How does a small protein grip a surface that mixes charge with grease? This site on a bacterial DUF3253 domain-containing protein presents several arginines, a lysine and two glutamates alongside a tryptophan, a methionine and a glycine-proline loop. A partner has to cover nonpolar patches while offering the charged groups something in exchange for the water they lose.

The target sequence is: MTALKPTDAQLRDALLAKAAARRPGTTFCPSEVARDLAADWRPLMEPLRHAARELARDGRLRVTQKGGPLDAEVPWQGPIRLSLA

The starting design, a 94-residue minibinder, is: GLEKILKFKILTEKPVEEVIEKFYKENMGVNVKEMPNPKEFVKYEQKGKKATVKIFYEDDDQRKFLEQDLREFSKKNGIELISMRPIEEKPLNQ

Structure prediction before any mutation:
Amino acid sequence: MTALKPTDAQLRDALLAKAAARRPGTTFCPSEVARDLAADWRPLMEPLRHAARELARDGRLRVTQKGGPLDAEVPWQGPIRLSLA
Amino acid sequence: GLEKILKFKILTEKPVEEVIEKFYKENMGVNVKEMPNPKEFVKYEQKGKKATVKIFYEDDDQRKFLEQDLREFSKKNGIELISMRPIEEKPLNQ
Repeated sequence: MTALKPTDAQLRDALLAKAAARRPGTTFCPSEVARDLAADWRPLMEPLRHAARELARDGRLRVTQKGGPLDAEVPWQGPIRLSLA
Repeated sequence: GLEKILKFKILTEKPVEEVIEKFYKENMGVNVKEMPNPKEFVKYEQKGKKATVKIFYEDDDQRKFLEQDLREFSKKNGIELISMRPIEEKPLNQ
């Protein structure tokens, strides 16, 4: 019974789709993608932050905290904002 | 420069710090105590049961989600939300 959990690929695709749909100059929180994917969305937060890190490593997403860029290789402690790189 | 801030007031018997910690954990998956610079994101004061909280946000879309989350959180937790309004003000940690 594996159909209830999005795969890492599905999470990456959802993040990229959200980023591509945002107006230039705006950002979004991973929770917006989590809410799109499930009513019980909070368990998706850790997998989505992981997927966002992978996309940031690949140069596909820009990750910031209060406007300052975050390094994909350090822990992200606190709220993050995502946008298309 | 000025930052965008959501200012709200609540009535609570609990320390406002606990309310804020629960809000961030439930709605953002964030442990406020582990944040390196929490005062850049949230500022609060409490006199008796009445607490005033200010939360930084970046744009109108984020504000809409933040307002929705706060209303839902307040109802779920039996917290009376007295007022809530966006303001522009000097950065919270200044």

All structures and binding outcomes here are computed by a model, not measured. Each step makes one substitution in the template, the best binder so far.

If we swap in Met28Tyr, does the binder hold onto the target any differently?

Prediction: Yes, it holds on better, and this variant becomes the template. Met28, in the binder's first helix, rests on target Pro79. The tyrosine instead grazes target Ser31, Trp41, Met45 and Arg49, while binder Tyr24 also leaves Pro79. Such light contacts do not readily explain the gain.

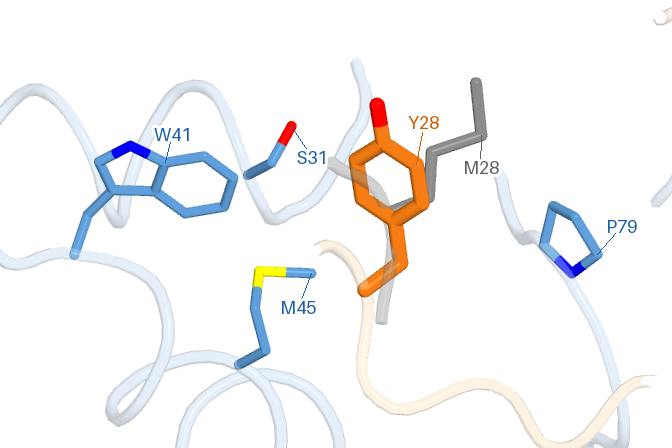
Met28Tyr is shown with the old side chain in gray, the new one in orange, and target Ser31, Trp41, Met45 and Pro79 in blue. Here and below, any dashes link polar atoms that lie close in one sampled model; the text counts only contacts that most of the models share.

What would you expect Glu34Asp to do to the strength of binding, if anything?

Prediction: Probably weaken it, so the template stands. Binder Glu34 lies in a loop against target Gln77, which aspartate hardly reaches. The charge is unchanged, so length may matter, though binder Asp69 also loses its salt bridge to target Arg42.

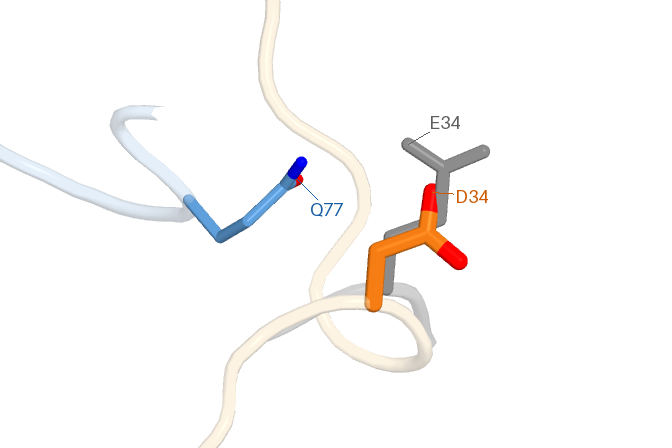
Glu34Asp is shown beside target Gln77.

Suppose we introduce Glu3Leu. What happens to binding?

Prediction: Binding decreases sharply, and Glu3 stays. From the binder's first strand, this glutamate forms a salt bridge with target Lys66. With leucine, the model cannot place the binder reliably. Losing the charge pair is a plausible cause, but there is no dependable structure to check.

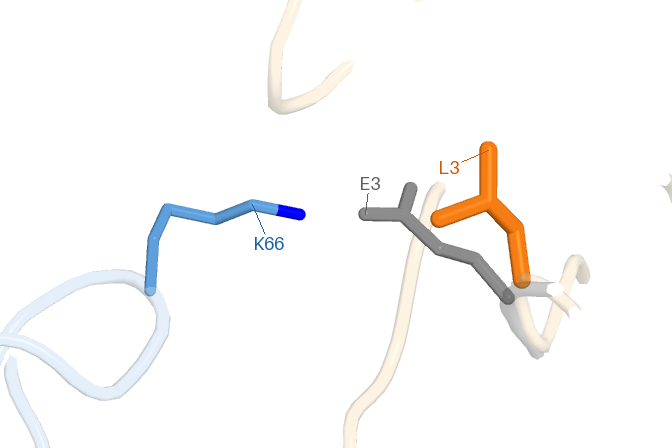
Glu3Leu is shown beside target Lys66.

Does Phe41Ala change the binder's hold on the target?

Prediction: Yes, the hold loosens, and we keep Phe41. This binder loop residue lies against target Gln65, Lys66 and Pro79, whereas alanine only brushes Lys66. Binder Tyr24 regains Pro79 and binder Glu58 gains a hydrogen bond to target Thr27, apparently too little to replace the ring's broad surface.

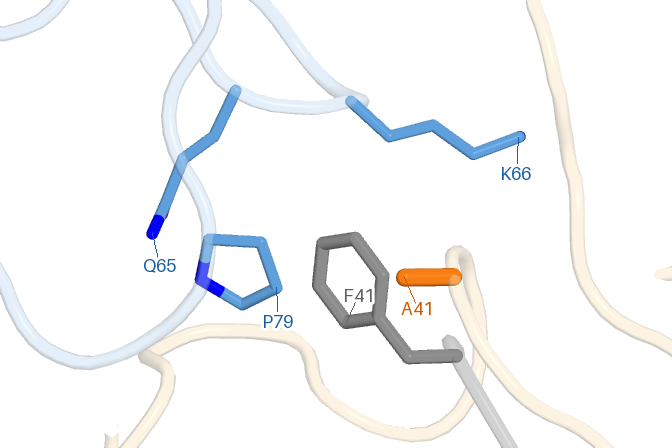
Phe41Ala is shown with target Gln65, Lys66 and Pro79.

What effect, if any, would you expect from Phe65His?

Prediction: Probably stronger binding, and His65 joins Tyr28 in the template. In the binder's second helix, Phe65 touches target Glu32 and Arg35; histidine keeps only Arg35. A smaller, polar ring may suit these charged neighbours better. The gain comes even though binder Asp61 loses its salt bridge to target Arg22 and nears the like-charged Glu32, and binder Gln62 leaves target Arg81.

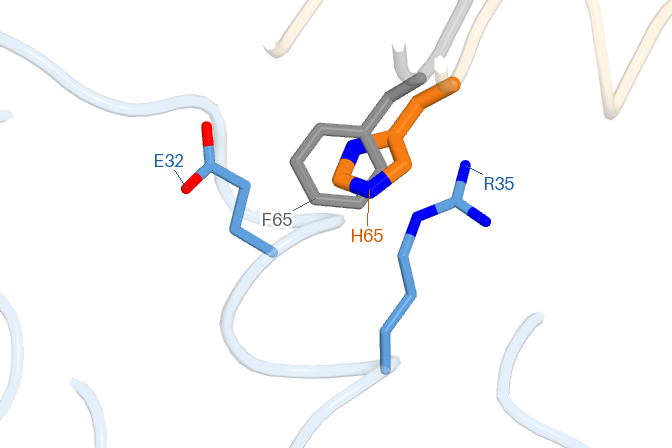
Phe65His is shown with target Glu32 and Arg35.

What happens to binding when we introduce His65Glu?

Prediction: Binding falls steeply, so His65 remains. Glutamate gives up the contact with target Arg35 and pairs with target Arg81, but it also sits near target Glu32, where repulsion may outweigh the new salt bridge. Binder Tyr28 comes off target Trp41, which it touches in the template, and binder Glu34 leaves target Gln77.

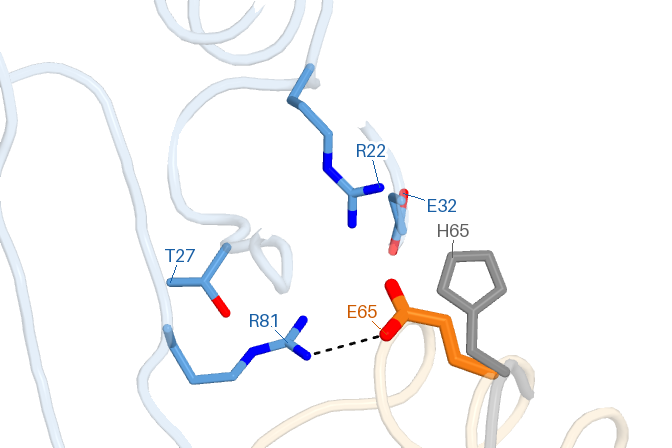
His65Glu is shown with target Arg22, Thr27, Glu32 and Arg81, the old binder overlaid on the new pose.

With Phe41Tyr swapped in, is the grip any different?

Prediction: Yes, it is weaker, and the template keeps phenylalanine. Tyrosine preserves the contacts with target Gln65, Lys66 and Pro79 and even adds a hydrogen bond to the Lys66 backbone. The contacts leave this result unexplained; perhaps stripping water from the hydroxyl costs more than the bond repays.

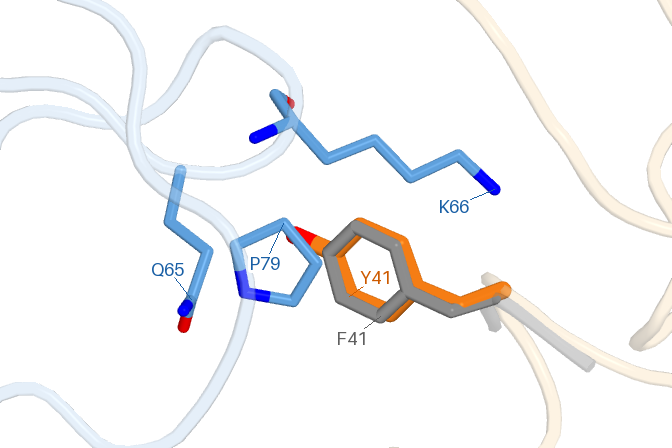
Phe41Tyr is shown with target Gln65, Lys66 and Pro79.

How would you expect Asp69Asn to affect binding strength?

Prediction: It probably weakens it greatly, so Asp69 stays. This aspartate in the binder's second helix forms salt bridges with target Arg35 and Arg42 and leans on target Trp41. Asparagine still touches Trp41, but offers only a hydrogen bond to Arg35 and a backbone hydrogen bond to Arg42. Other contacts shift too, yet with side chains so alike in size, the missing charge is the likely cause.

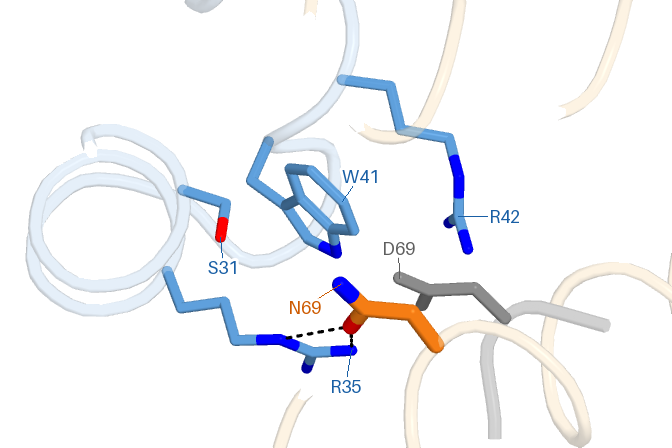
Asp69Asn is shown with target Ser31, Arg35, Trp41 and Arg42.

Say we introduce Asn27Val. How does binding respond?

Prediction: Binding drops a great deal, and we retain Asn27. From the binder's first helix, it touches and hydrogen-bonds to target Arg42. Valine's side chain cannot make that bond and merely skims target Ser31, Trp41 and Met45. Its branched shape may also disturb binder Tyr28, which moves from Trp41 to target Pro79.

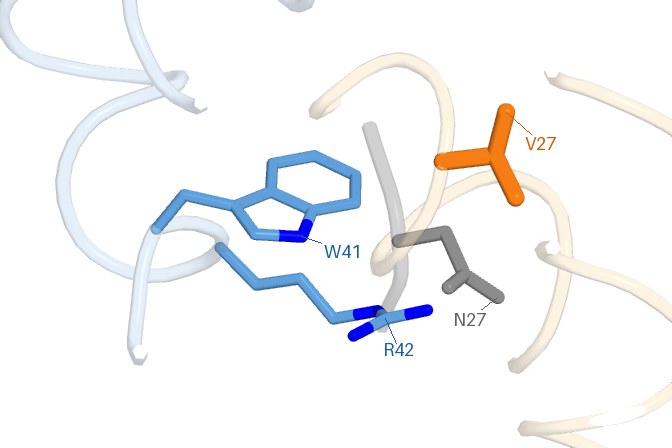
Asn27Val is shown with target Trp41 and Arg42.

If we swap in Gly29Tyr, does the binder hold on any differently?

Prediction: Yes, it holds on better, and Tyr29 enters the template. Glycine in this binder loop scarcely meets target Glu46. Tyrosine both lies against that glutamate and hydrogen-bonds to it, which probably helps by extending the interface without sacrificing other contacts.

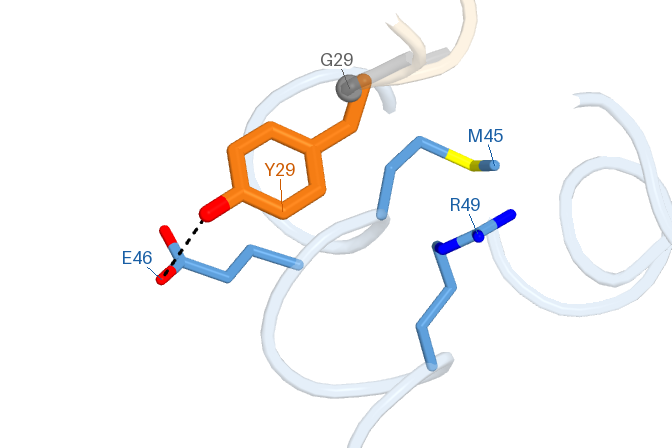
Gly29Tyr is shown with target Met45, Glu46 and Arg49.

What would you expect Asp69Glu to do to binding?

Prediction: Probably weaken it severely, leaving the template unchanged. Aspartate's salt bridges to target Arg35 and Arg42 and its contact with target Trp41 give way to a glancing touch on Arg35. Binder Tyr28 also loses Trp41, and binder Glu58 loses target Arg81. Charge alone seems insufficient: one extra carbon may put the carboxylate out of position.

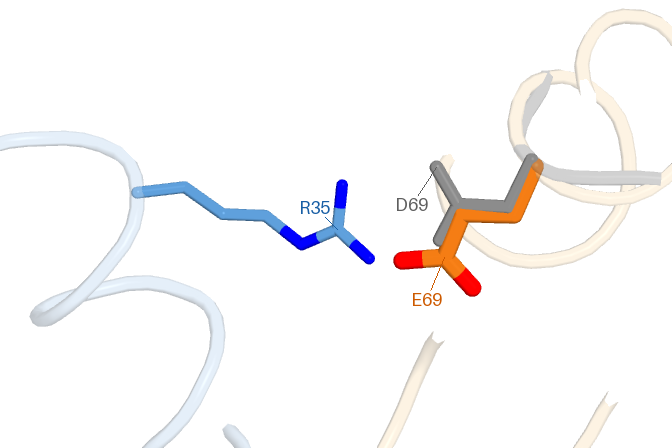
Asp69Glu is shown with target Arg35, the old binder overlaid on the new pose.

What becomes of binding if we introduce Asn27Met?

Prediction: Binding decreases sharply, so Asn27 stays. The hydrogen bond to target Arg42 is replaced by a backbone hydrogen bond to target Arg35, and binder Tyr28 and Tyr29 no longer rest on target Trp41 and Glu46, respectively. Both a branched and a flexible nonpolar residue fare badly, suggesting that the polar amide matters.

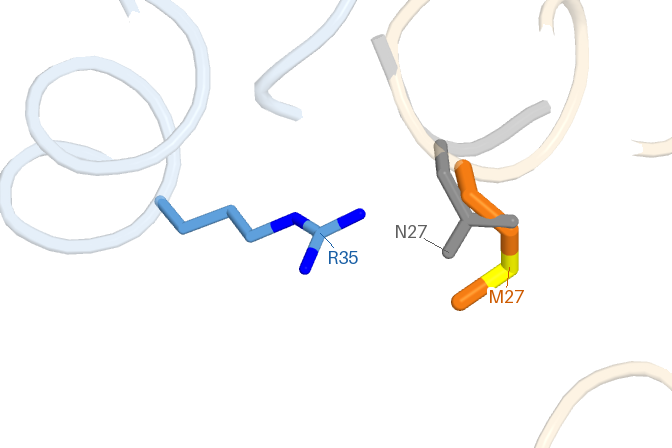
Asn27Met is shown with target Arg35, the old binder overlaid on the new pose.

Does swapping in Glu40Ile alter the hold?

Prediction: Yes, it becomes far weaker, and we keep Glu40. This binder loop residue touches target Lys66 and makes a backbone hydrogen bond with it; isoleucine keeps the touch but loses the bond. The loop may shift, or miss an acid near the lysine. Binder Asp59 also loses its salt bridge to target Arg22, and binder Tyr28 leaves target Trp41.

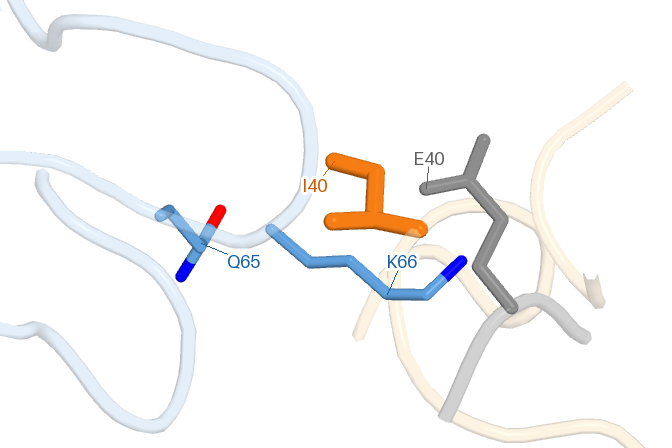
Glu40Ile is shown with target Gln65 and Lys66.

What, if anything, should Tyr28Phe do to binding strength?

Prediction: Probably weaken it greatly, so Tyr28 remains. Without its hydroxyl, the ring settles on target Pro79 instead of target Trp41, and binder Asp69 loses Trp41 too. The hydroxyl may help orient the ring, although no hydrogen bond from it is apparent.

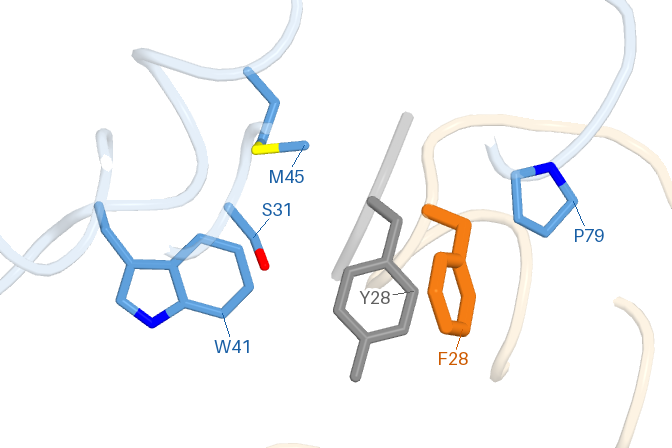
Tyr28Phe is shown with target Ser31, Trp41, Met45 and Pro79.

Suppose we introduce Tyr28Met, restoring the starting residue. What happens?

Prediction: Binding falls steeply, and the template keeps tyrosine. Methionine gives up target Trp41 and only grazes target Met45 and Pro79. Binder Tyr29 loses target Glu46, and binder Asp69 loses Trp41, so Tyr28 may support its neighbours' contacts as well as making its own.

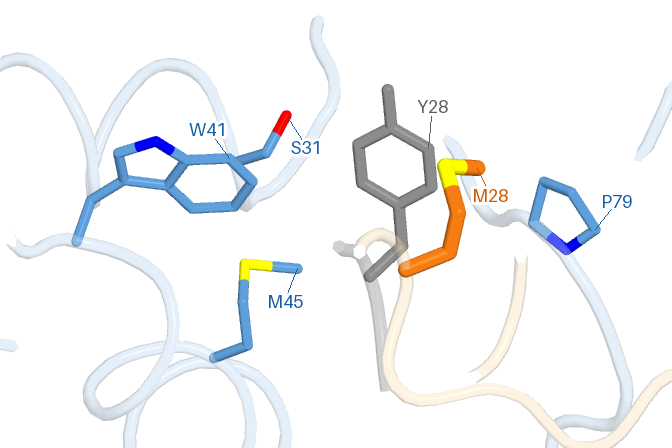
Tyr28Met is shown with target Ser31, Trp41, Met45 and Pro79.

If we swap in His65Leu, does the grip change?

Prediction: Yes, it loosens, and His65 stays. Leucine lies against target Glu32 rather than target Arg35, and among other shifts binder Glu58 loses its salt bridge to target Arg81. As with phenylalanine, a greasy side chain against that carboxylate seems a poor match.

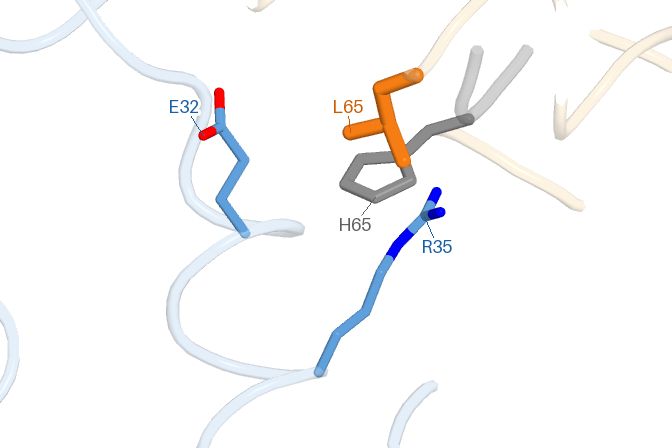
His65Leu is shown with target Glu32 and Arg35.

The best design overall is Met28Tyr/Gly29Tyr/Phe65His. It is predicted to bind far better than the start, and its interface is modelled with confidence.

Its sequence is: GLEKILKFKILTEKPVEEVIEKFYKENYYVNVKEMPNPKEFVKYEQKGKKATVKIFYEDDDQRKHLEQDLREFSKKNGIELISMRPIEEKPLNQ

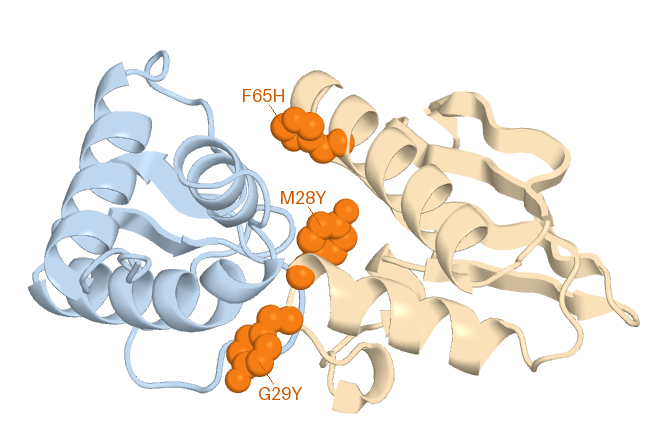
The whole final complex is shown with the target in pale blue, the binder in pale orange, and the side chains of Met28Tyr/Gly29Tyr/Phe65His as orange spheres.

What, then, does this target want? The predictions favor well-placed binder acids facing its basic residues: Glu3 and Glu40 at target Lys66, and the short Asp69 between target Arg35 and Arg42. They also favor a small amide at binder position 27 to hydrogen-bond with Arg42, and the reach of binder Glu34 toward target Gln77.

Among the binder's rings, they favor Tyr28 on target Trp41, Tyr29 on target Glu46, His65 on target Arg35, and Phe41 across target Gln65, Lys66 and Pro79. They argue against neutralizing the acids at binder positions 3, 40 and 69, nonpolar residues at 27, and greasy or acidic residues at 65. Even conservative substitutions deserve caution: a carbon added at 69 or removed at 34, or a hydroxyl added at 41 or removed at 28, each weakens predicted binding.